A lone aspartate stood out among the leucines and tyrosines of this mostly helical site on regulatory protein RecX from Ligilactobacillus, the target of a nanobody design. Every structure here was predicted, and every outcome was computed from those models rather than measured.

Target sequence: MGIMVKKITSIAAQKKPGRFNIFLDGQYAFPVSENVLIKYRLTKGMELTEDLITALKQADLQAKAYNKALDYLSYQLRTEKEISTYLKKLATPADDIADIIAKLHELNLLDDLAYAKSYVRTSANTTDKGPFVITQKLKQKGVSQALITEALTEFSLEQQVQNAVKIAQKFVAKNSSISFQALKTKLQQRLATKGFSSEVISLVMDELQLTKDEDQQAEALKKQAQKIWRRYQRFDEPERSFKLKQALYRKGFSLTEIESYLQELAE

Starting nanobody: QLQLVESGGGLVQAGGSMRLSCAASGFTDIFSAGWHRQAPGKQRELVAKIIGTVTEYDDSVKGRFTISRDNTKNTVYLQMNSLKVEDTAVYYCAAIDSSIHPNELYWGQGTQVTVSS

The two are predicted to dock like this:
Amino acid sequence: MGIMVKKITSIAAQKKPGRFNIFLDGQYAFPVSENVLIKYRLTKGMELTEDLITALKQADLQAKAYNKALDYLSYQLRTEKEISTYLKKLATPADDIADIIAKLHELNLLDDLAYAKSYVRTSANTTDKGPFVITQKLKQKGVSQALITEALTEFSLEQQVQNAVKIAQKFVAKNSSISFQALKTKLQQRLATKGFSSEVISLVMDELQLTKDEDQQAEALKKQAQKIWRRYQRFDEPERSFKLKQALYRKGFSLTEIESYLQELAE
Amino acid sequence: QLQLVESGGGLVQAGGSMRLSCAASGFTDIFSAGWHRQAPGKQRELVAKIIGTVTEYDDSVKGRFTISRDNTKNTVYLQMNSLKVEDTAVYYCAAIDSSIHPNELYWGQGTQVTVSS
Repeated sequence: MGIMVKKITSIAAQKKPGRFNIFLDGQYAFPVSENVLIKYRLTKGMELTEDLITALKQADLQAKAYNKALDYLSYQLRTEKEISTYLKKLATPADDIADIIAKLHELNLLDDLAYAKSYVRTSANTTDKGPFVITQKLKQKGVSQALITEALTEFSLEQQVQNAVKIAQKFVAKNSSISFQALKTKLQQRLATKGFSSEVISLVMDELQLTKDEDQQAEALKKQAQKIWRRYQRFDEPERSFKLKQALYRKGFSLTEIESYLQELAE
Repeated sequence: QLQLVESGGGLVQAGGSMRLSCAASGFTDIFSAGWHRQAPGKQRELVAKIIGTVTEYDDSVKGRFTISRDNTKNTVYLQMNSLKVEDTAVYYCAAIDSSIHPNELYWGQGTQVTVSS
């Protein structure tokens, strides 16, 4: 029992450029792209085994998947994970995905480190995100921790502090109606939520050297006391006053400040 | 500031040739680029694109149009030969810069190409 072969009897161009129909032993067999035609040097009279016919069909499917990956990249820079995920959604076999990714690396069209460095640089210059938030976004995109650590060298400690100081200055300006203790606590929480480290937060607090402004603190207490007093209008004295003191204490005002305010009202 | 500025459009006789240019101001490295066109009353359609050294063309322009780029001038070109009345449209350049923002396709303002019979 010999190997079964079929002979290419014609190669006919389709109306669509770059596509060809292969005829074996006088019968239509399968289409191929021009790239497959050239790579395998298909010509009239060539004999094809069943294994080679199967390989040609798989090479054409791989060529189609490769072109889809290129199209996907033409709209946006992608990480290796993003390309792999896209090709899996197209039901591309795992071996073909590996080959396509290797080819894209060869052409310098995939580079997760370069992607990460560009993301870090852009985030540092155009957003209020700190390194932890940047790290989480890059992990979601499939960039390894080692590459993220290297990419974060683009975001110097000095720039991190400068960015965080700008955030802090805006926060302080917007929060004149809260206690000084609440201001400091909420600012540190704000910076942590933005993704800055405790080291950067400490440097920001040292840079700002926030001090309590006694007039501003008294006005903030007065505003909050008036709001709380109205909320407790259903209570009779002395319970209403006691509840006011408790609420102001929870908002970070000292007992000394609260009692001074209440004394000034009685006078 | 990233900006794409097209030039080279105008009026051309059917069968003639025209070369569009797209100056990519502020780009450090053009990762991908393309030309799109929009005829009156139609949706914008891709004409040609280049990513790395790989080019792709819409079937209606294959063999007639060539996309290229010159990284030393930060410029993308569309050479249009054997022009047809059907090629009349506003042509837009689009590009991605790999060095500044990884996810954004930038667009030019467009240049008119009019092919007369």

In the starting model, that aspartate, RecX Asp71, formed a salt bridge with nanobody Lys49. The nanobody's Phe31, Ile51 and Val54 covered a patch made of RecX Leu70, Leu73, Leu77 and Leu109, while CDR3 lay against RecX Tyr75, Gln76, Leu77 and Thr122. Each mutant was compared with the best design at that point, called the parent sequence.

P102L, in CDR3, was predicted to be severely damaging. The proline had only grazed RecX Thr122, and the mutant could not be placed reliably on the target. So little contact did not explain the loss, but proline restricts the backbone and may have held the loop in shape.

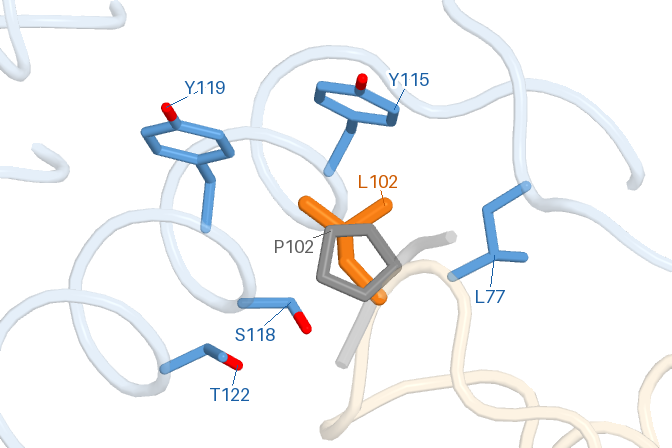
P102L, with the old side chain in gray, the new one in orange, and RecX Leu77, Tyr115, Ser118, Tyr119 and Thr122 in blue. Only one of the repeated predictions is pictured each time, with dashes for its possible hydrogen bonds; the discussion ignores those that don't recur across predictions.

With I96W, also in CDR3, the modelled interface deteriorated sharply. Isoleucine had rested against RecX Tyr75, Gln76 and Leu77, whereas tryptophan gave no trustworthy model of the complex. The large indole ring probably lacked room against this stretch of the target.

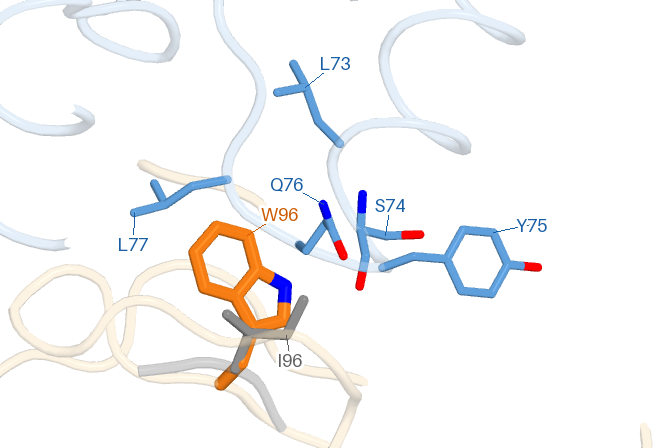
I96W beside RecX Leu73, Ser74, Tyr75, Gln76 and Leu77.

V54I/S99A improved predicted binding and became the parent sequence. In CDR2, Ile54 sat on RecX Leu70 as valine had, offering a little more hydrocarbon. In CDR3, Ser99 had only skimmed RecX Ser118 and Arg121, while Ala99 hydrogen-bonded to Arg121 through its backbone. Because the replacements came together, neither could be credited alone.

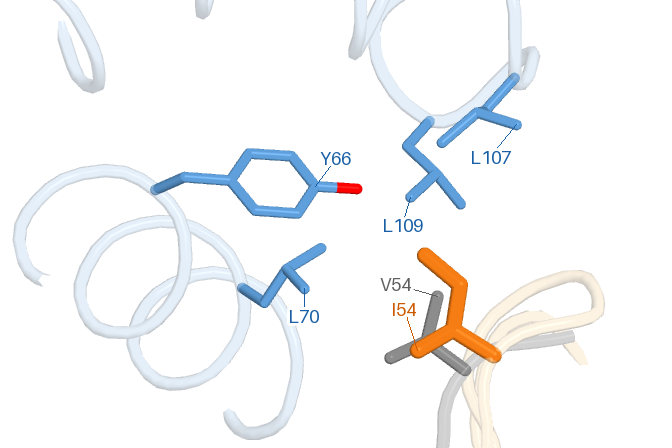
V54I with RecX Tyr66, Leu70, Leu107 and Leu109.

I96V was predicted to be advantageous and was carried forward. Valine kept the contacts that isoleucine made with RecX Tyr75 and Gln76, and the differences appeared further along CDR3. The backbones of nanobody Ala99 and Ile100 gained hydrogen bonds to RecX Ser118. Nanobody Pro102 took over a backbone-to-backbone hydrogen bond with RecX Leu77 from nanobody Asn103, which also lost its packing there. Taken with the tryptophan result, this suggested that a compact side chain at position 96 let the loop settle more favorably.

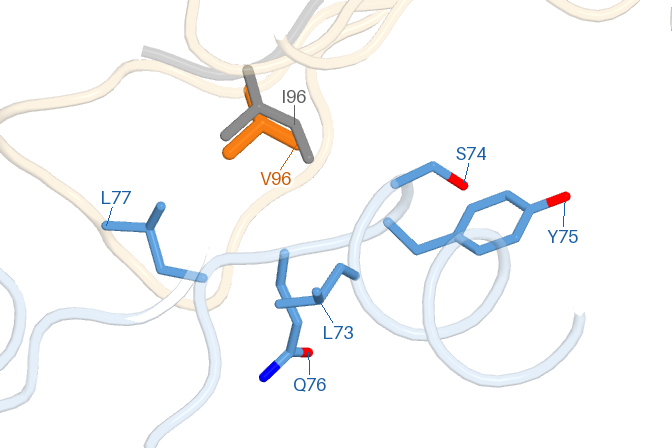
I96V beside RecX Leu73, Ser74, Tyr75, Gln76 and Leu77.

For I54V/D97V, predicted binding was greatly reduced. In the parent sequence, Ile54 lay against RecX Leu70 and Asp97 hardly reached RecX Leu77, while the mutant had no dependable docked arrangement. Exchanging a charged residue for a branched hydrophobic one may have disturbed CDR3, but this mutant alone could not separate the two replacements.

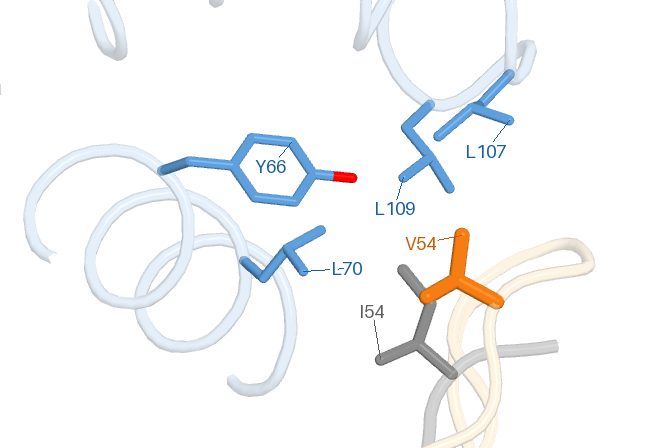
I54V with RecX Tyr66, Leu70, Leu107 and Leu109.

With E104G, the modelled interface improved, and the mutant became the parent sequence. Both glutamate and glycine at this CDR3 position made only marginal contact with RecX Tyr75 and Gln76. Elsewhere, nanobody Ile100 gained packing against RecX Tyr115 and Ser118, and nanobody Ile51 against RecX Ser74. Backbone hydrogen bonds were lost from nanobody Ala99 to RecX Ser118 and Arg121, and from nanobody His101 to RecX Thr122. Glycine's flexibility, or the removal of a charge, may have allowed the loop to trade those bonds for closer packing.

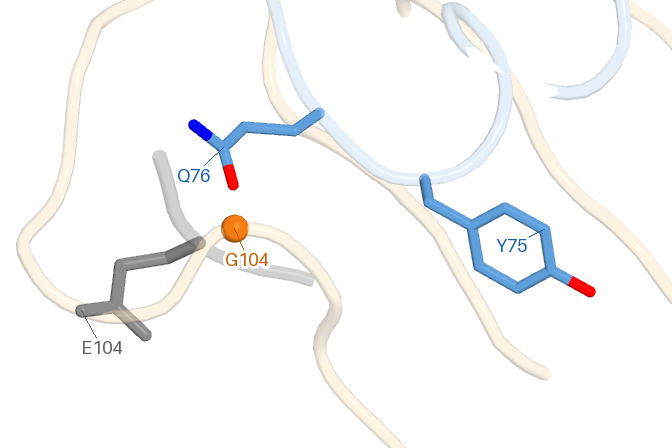
E104G near RecX Tyr75 and Gln76.

S32Y, in CDR1, was predicted to be highly damaging. The serine had nestled against RecX Ser74 and hydrogen-bonded to its backbone. With tyrosine, the nanobody's position on the target was uncertain. Tyrosine also has a hydroxyl, but carries it beyond a bulky ring that probably could not fit so close to the helix.

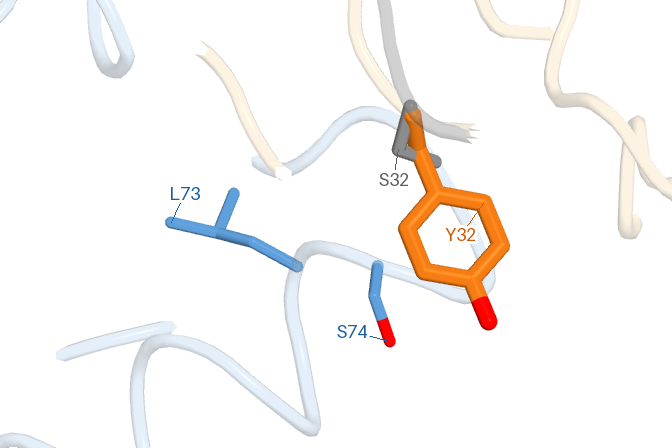
S32Y, with the mutant laid onto the earlier design's pose, beside RecX Leu73 and Ser74.

I51L, in CDR2, left predicted binding essentially unchanged and was not kept. Isoleucine had contacted RecX Leu73, Ser74 and Leu109, whereas leucine met Leu70 and Leu109. The hydrophobic patch seemed broad enough to accept either shape.

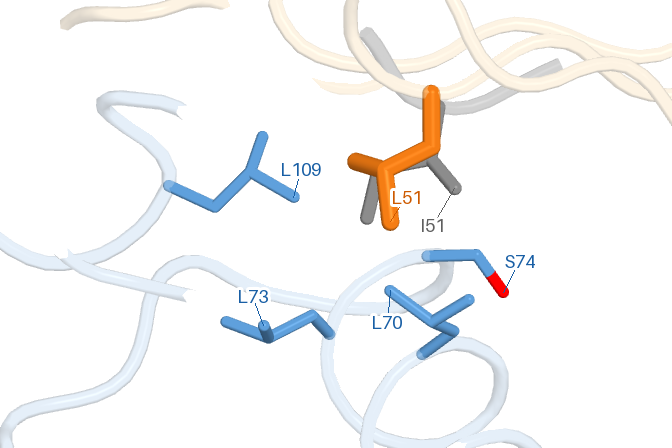
I51L among RecX Leu70, Leu73, Ser74 and Leu109.

S98G/L105Y, both in CDR3, was predicted to be tolerated, without displacing the parent sequence. Position 98 remained at the fringe of RecX Leu77, and Tyr105 leaned on RecX Tyr75 as leucine had. Pairing two aromatic rings brought no evident benefit in this combination.

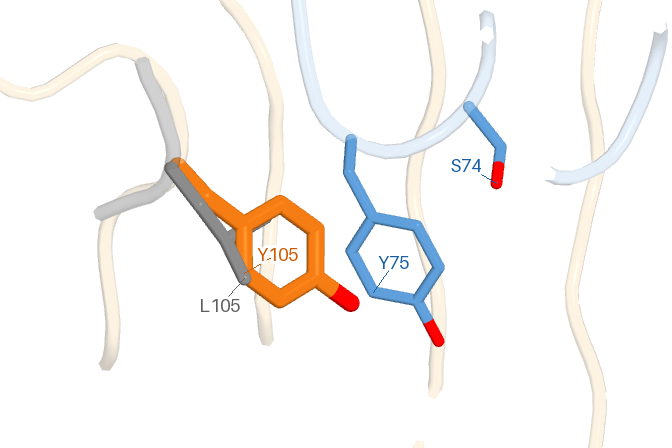
L105Y beside RecX Ser74 and Tyr75.

I54V, on its own, left the modelled interface about as good as before, and the parent sequence retained isoleucine. Either side chain covered RecX Leu70, so the extra carbon appeared dispensable here. This pointed to D97V as the likelier cause of the earlier I54V/D97V loss, although that mutant had been made before E104G was adopted.

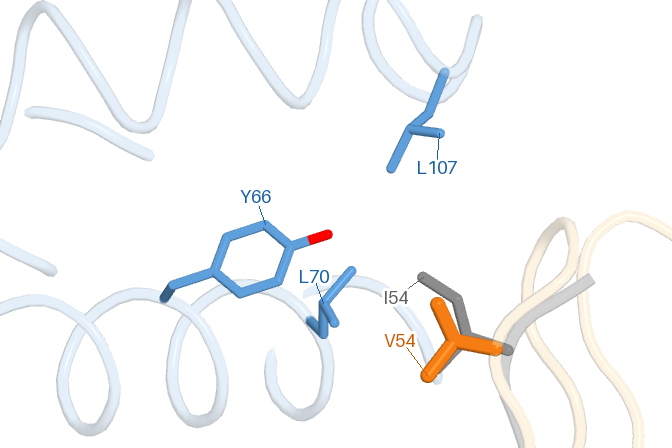
I54V with RecX Tyr66, Leu70 and Leu107.

A99Y was predicted to be tolerated but offered no gain and was set aside. Alanine had only brushed RecX Leu77 and Ser118, while tyrosine made fuller contact with Ser118. There was apparently room for a ring at this position, but little reward for filling it.

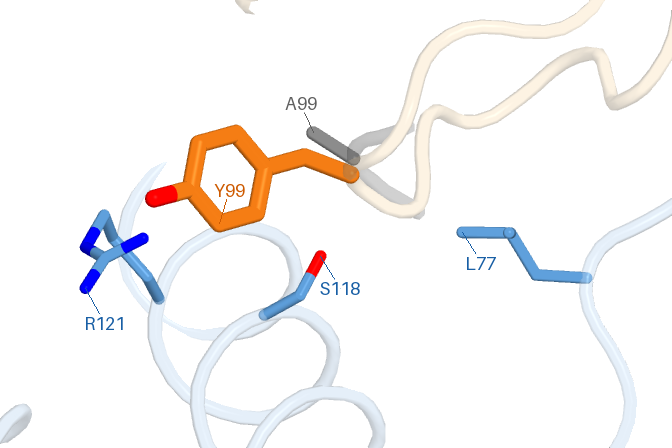
A99Y near RecX Leu77, Ser118 and Arg121.

With S98G/A99S, predicted binding was about the same, and the parent sequence stood. Before and after, position 98 made only glancing contact with RecX Leu77, and position 99 with RecX Leu77 and Ser118. Each half of V54I/S99A had now been reversed without a clear cost, so the source of that earlier gain remained unresolved.

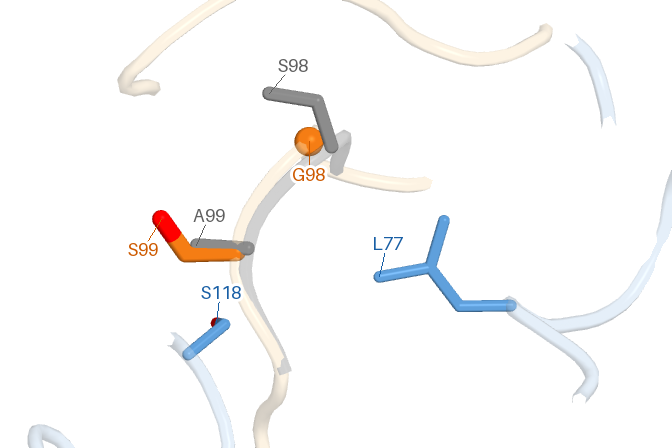
S98G/A99S near RecX Leu77 and Ser118.

S98G alone was predicted to be tolerated and was not adopted. Glycine, like serine, scarcely met RecX Leu77. All three mutants carrying this replacement behaved alike, suggesting that the serine hydroxyl contributed little.

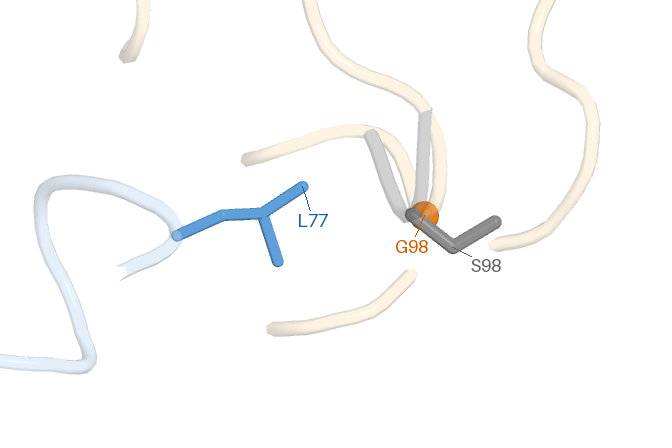
S98G near RecX Leu77.

F31R, in CDR1, reduced predicted binding. Phenylalanine had lain across RecX Leu73, Leu77 and Leu109. Arginine hydrogen-bonded to the backbone of RecX Leu73 and Gln76 but packed only against Leu77, and nanobody Ile51 lost its contact with RecX Ser74. The new polar bonds apparently did not make up for taking an aromatic ring out of the leucine cluster.

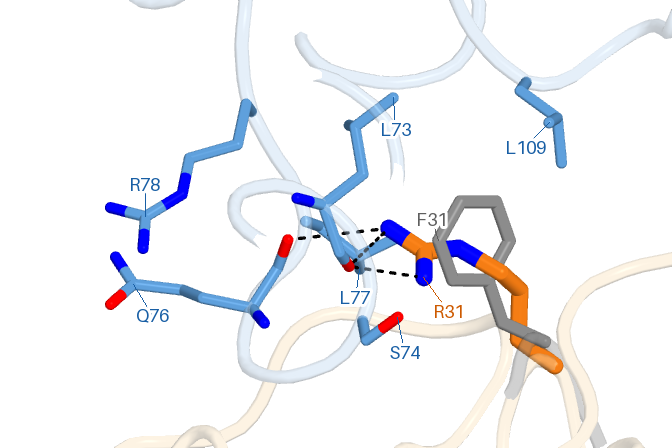
F31R among RecX Leu73, Ser74, Gln76, Leu77, Arg78 and Leu109.

With K49A, in CDR2, the modelled interface deteriorated severely. Lysine had formed the salt bridge with RecX Asp71, whereas alanine made only faint contact with RecX Ser74. A methyl group has neither the reach nor the charge to pair with aspartate, which most likely explained the loss.

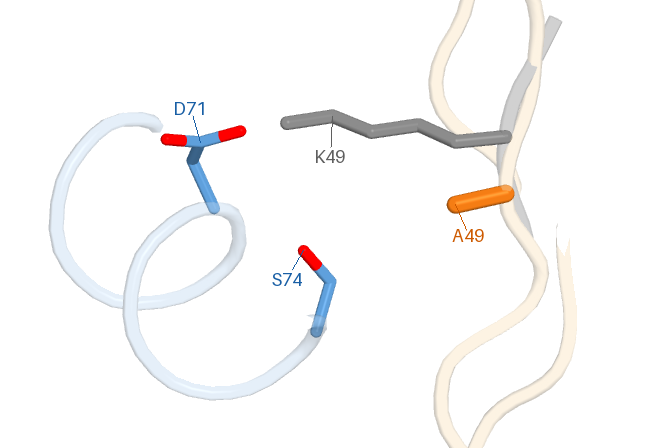
K49A beside RecX Asp71 and Ser74.

The best design overall carried V54I/I96V/S99A/E104G. Its predicted binding was far better than that of the starting nanobody, and its interface was modelled with confidence.

Final nanobody: QLQLVESGGGLVQAGGSMRLSCAASGFTDIFSAGWHRQAPGKQRELVAKIIGTITEYDDSVKGRFTISRDNTKNTVYLQMNSLKVEDTAVYYCAAVDSAIHPNGLYWGQGTQVTVSS

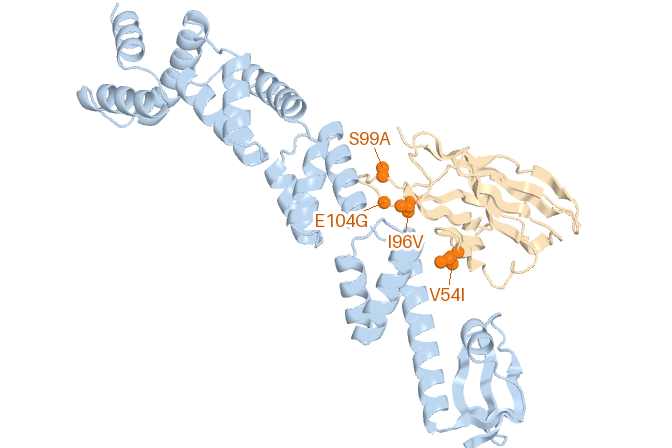
The final complex, with RecX in pale blue, the nanobody in pale orange, and the side chains that differ from the start as orange spheres.

The predictions favored a binder with a long, positively charged side chain at position 49 to meet RecX Asp71, a hydrophobic ring at 31 for the leucine cluster, and a small hydrogen-bonding residue at 32 against RecX Ser74. Aliphatic residues at binder positions 51 and 54 completed the cover of the leucines, with some freedom of shape. In CDR3, the models preferred a compact valine at 96 against RecX Tyr75 and Gln76, and glycine at 104. The binder's Ile100, never itself replaced, ended up against RecX Leu77, Tyr115, Ser118 and Tyr119. Binder positions 98, 99 and 105 accepted the alternatives tried. The predictions argued against bulky rings at 32 or 96, arginine at 31, and loss of the lysine at 49. They also argued against replacing the binder's Pro102 and probably Asp97, which had little contact with the target when tested but may have shaped the loop.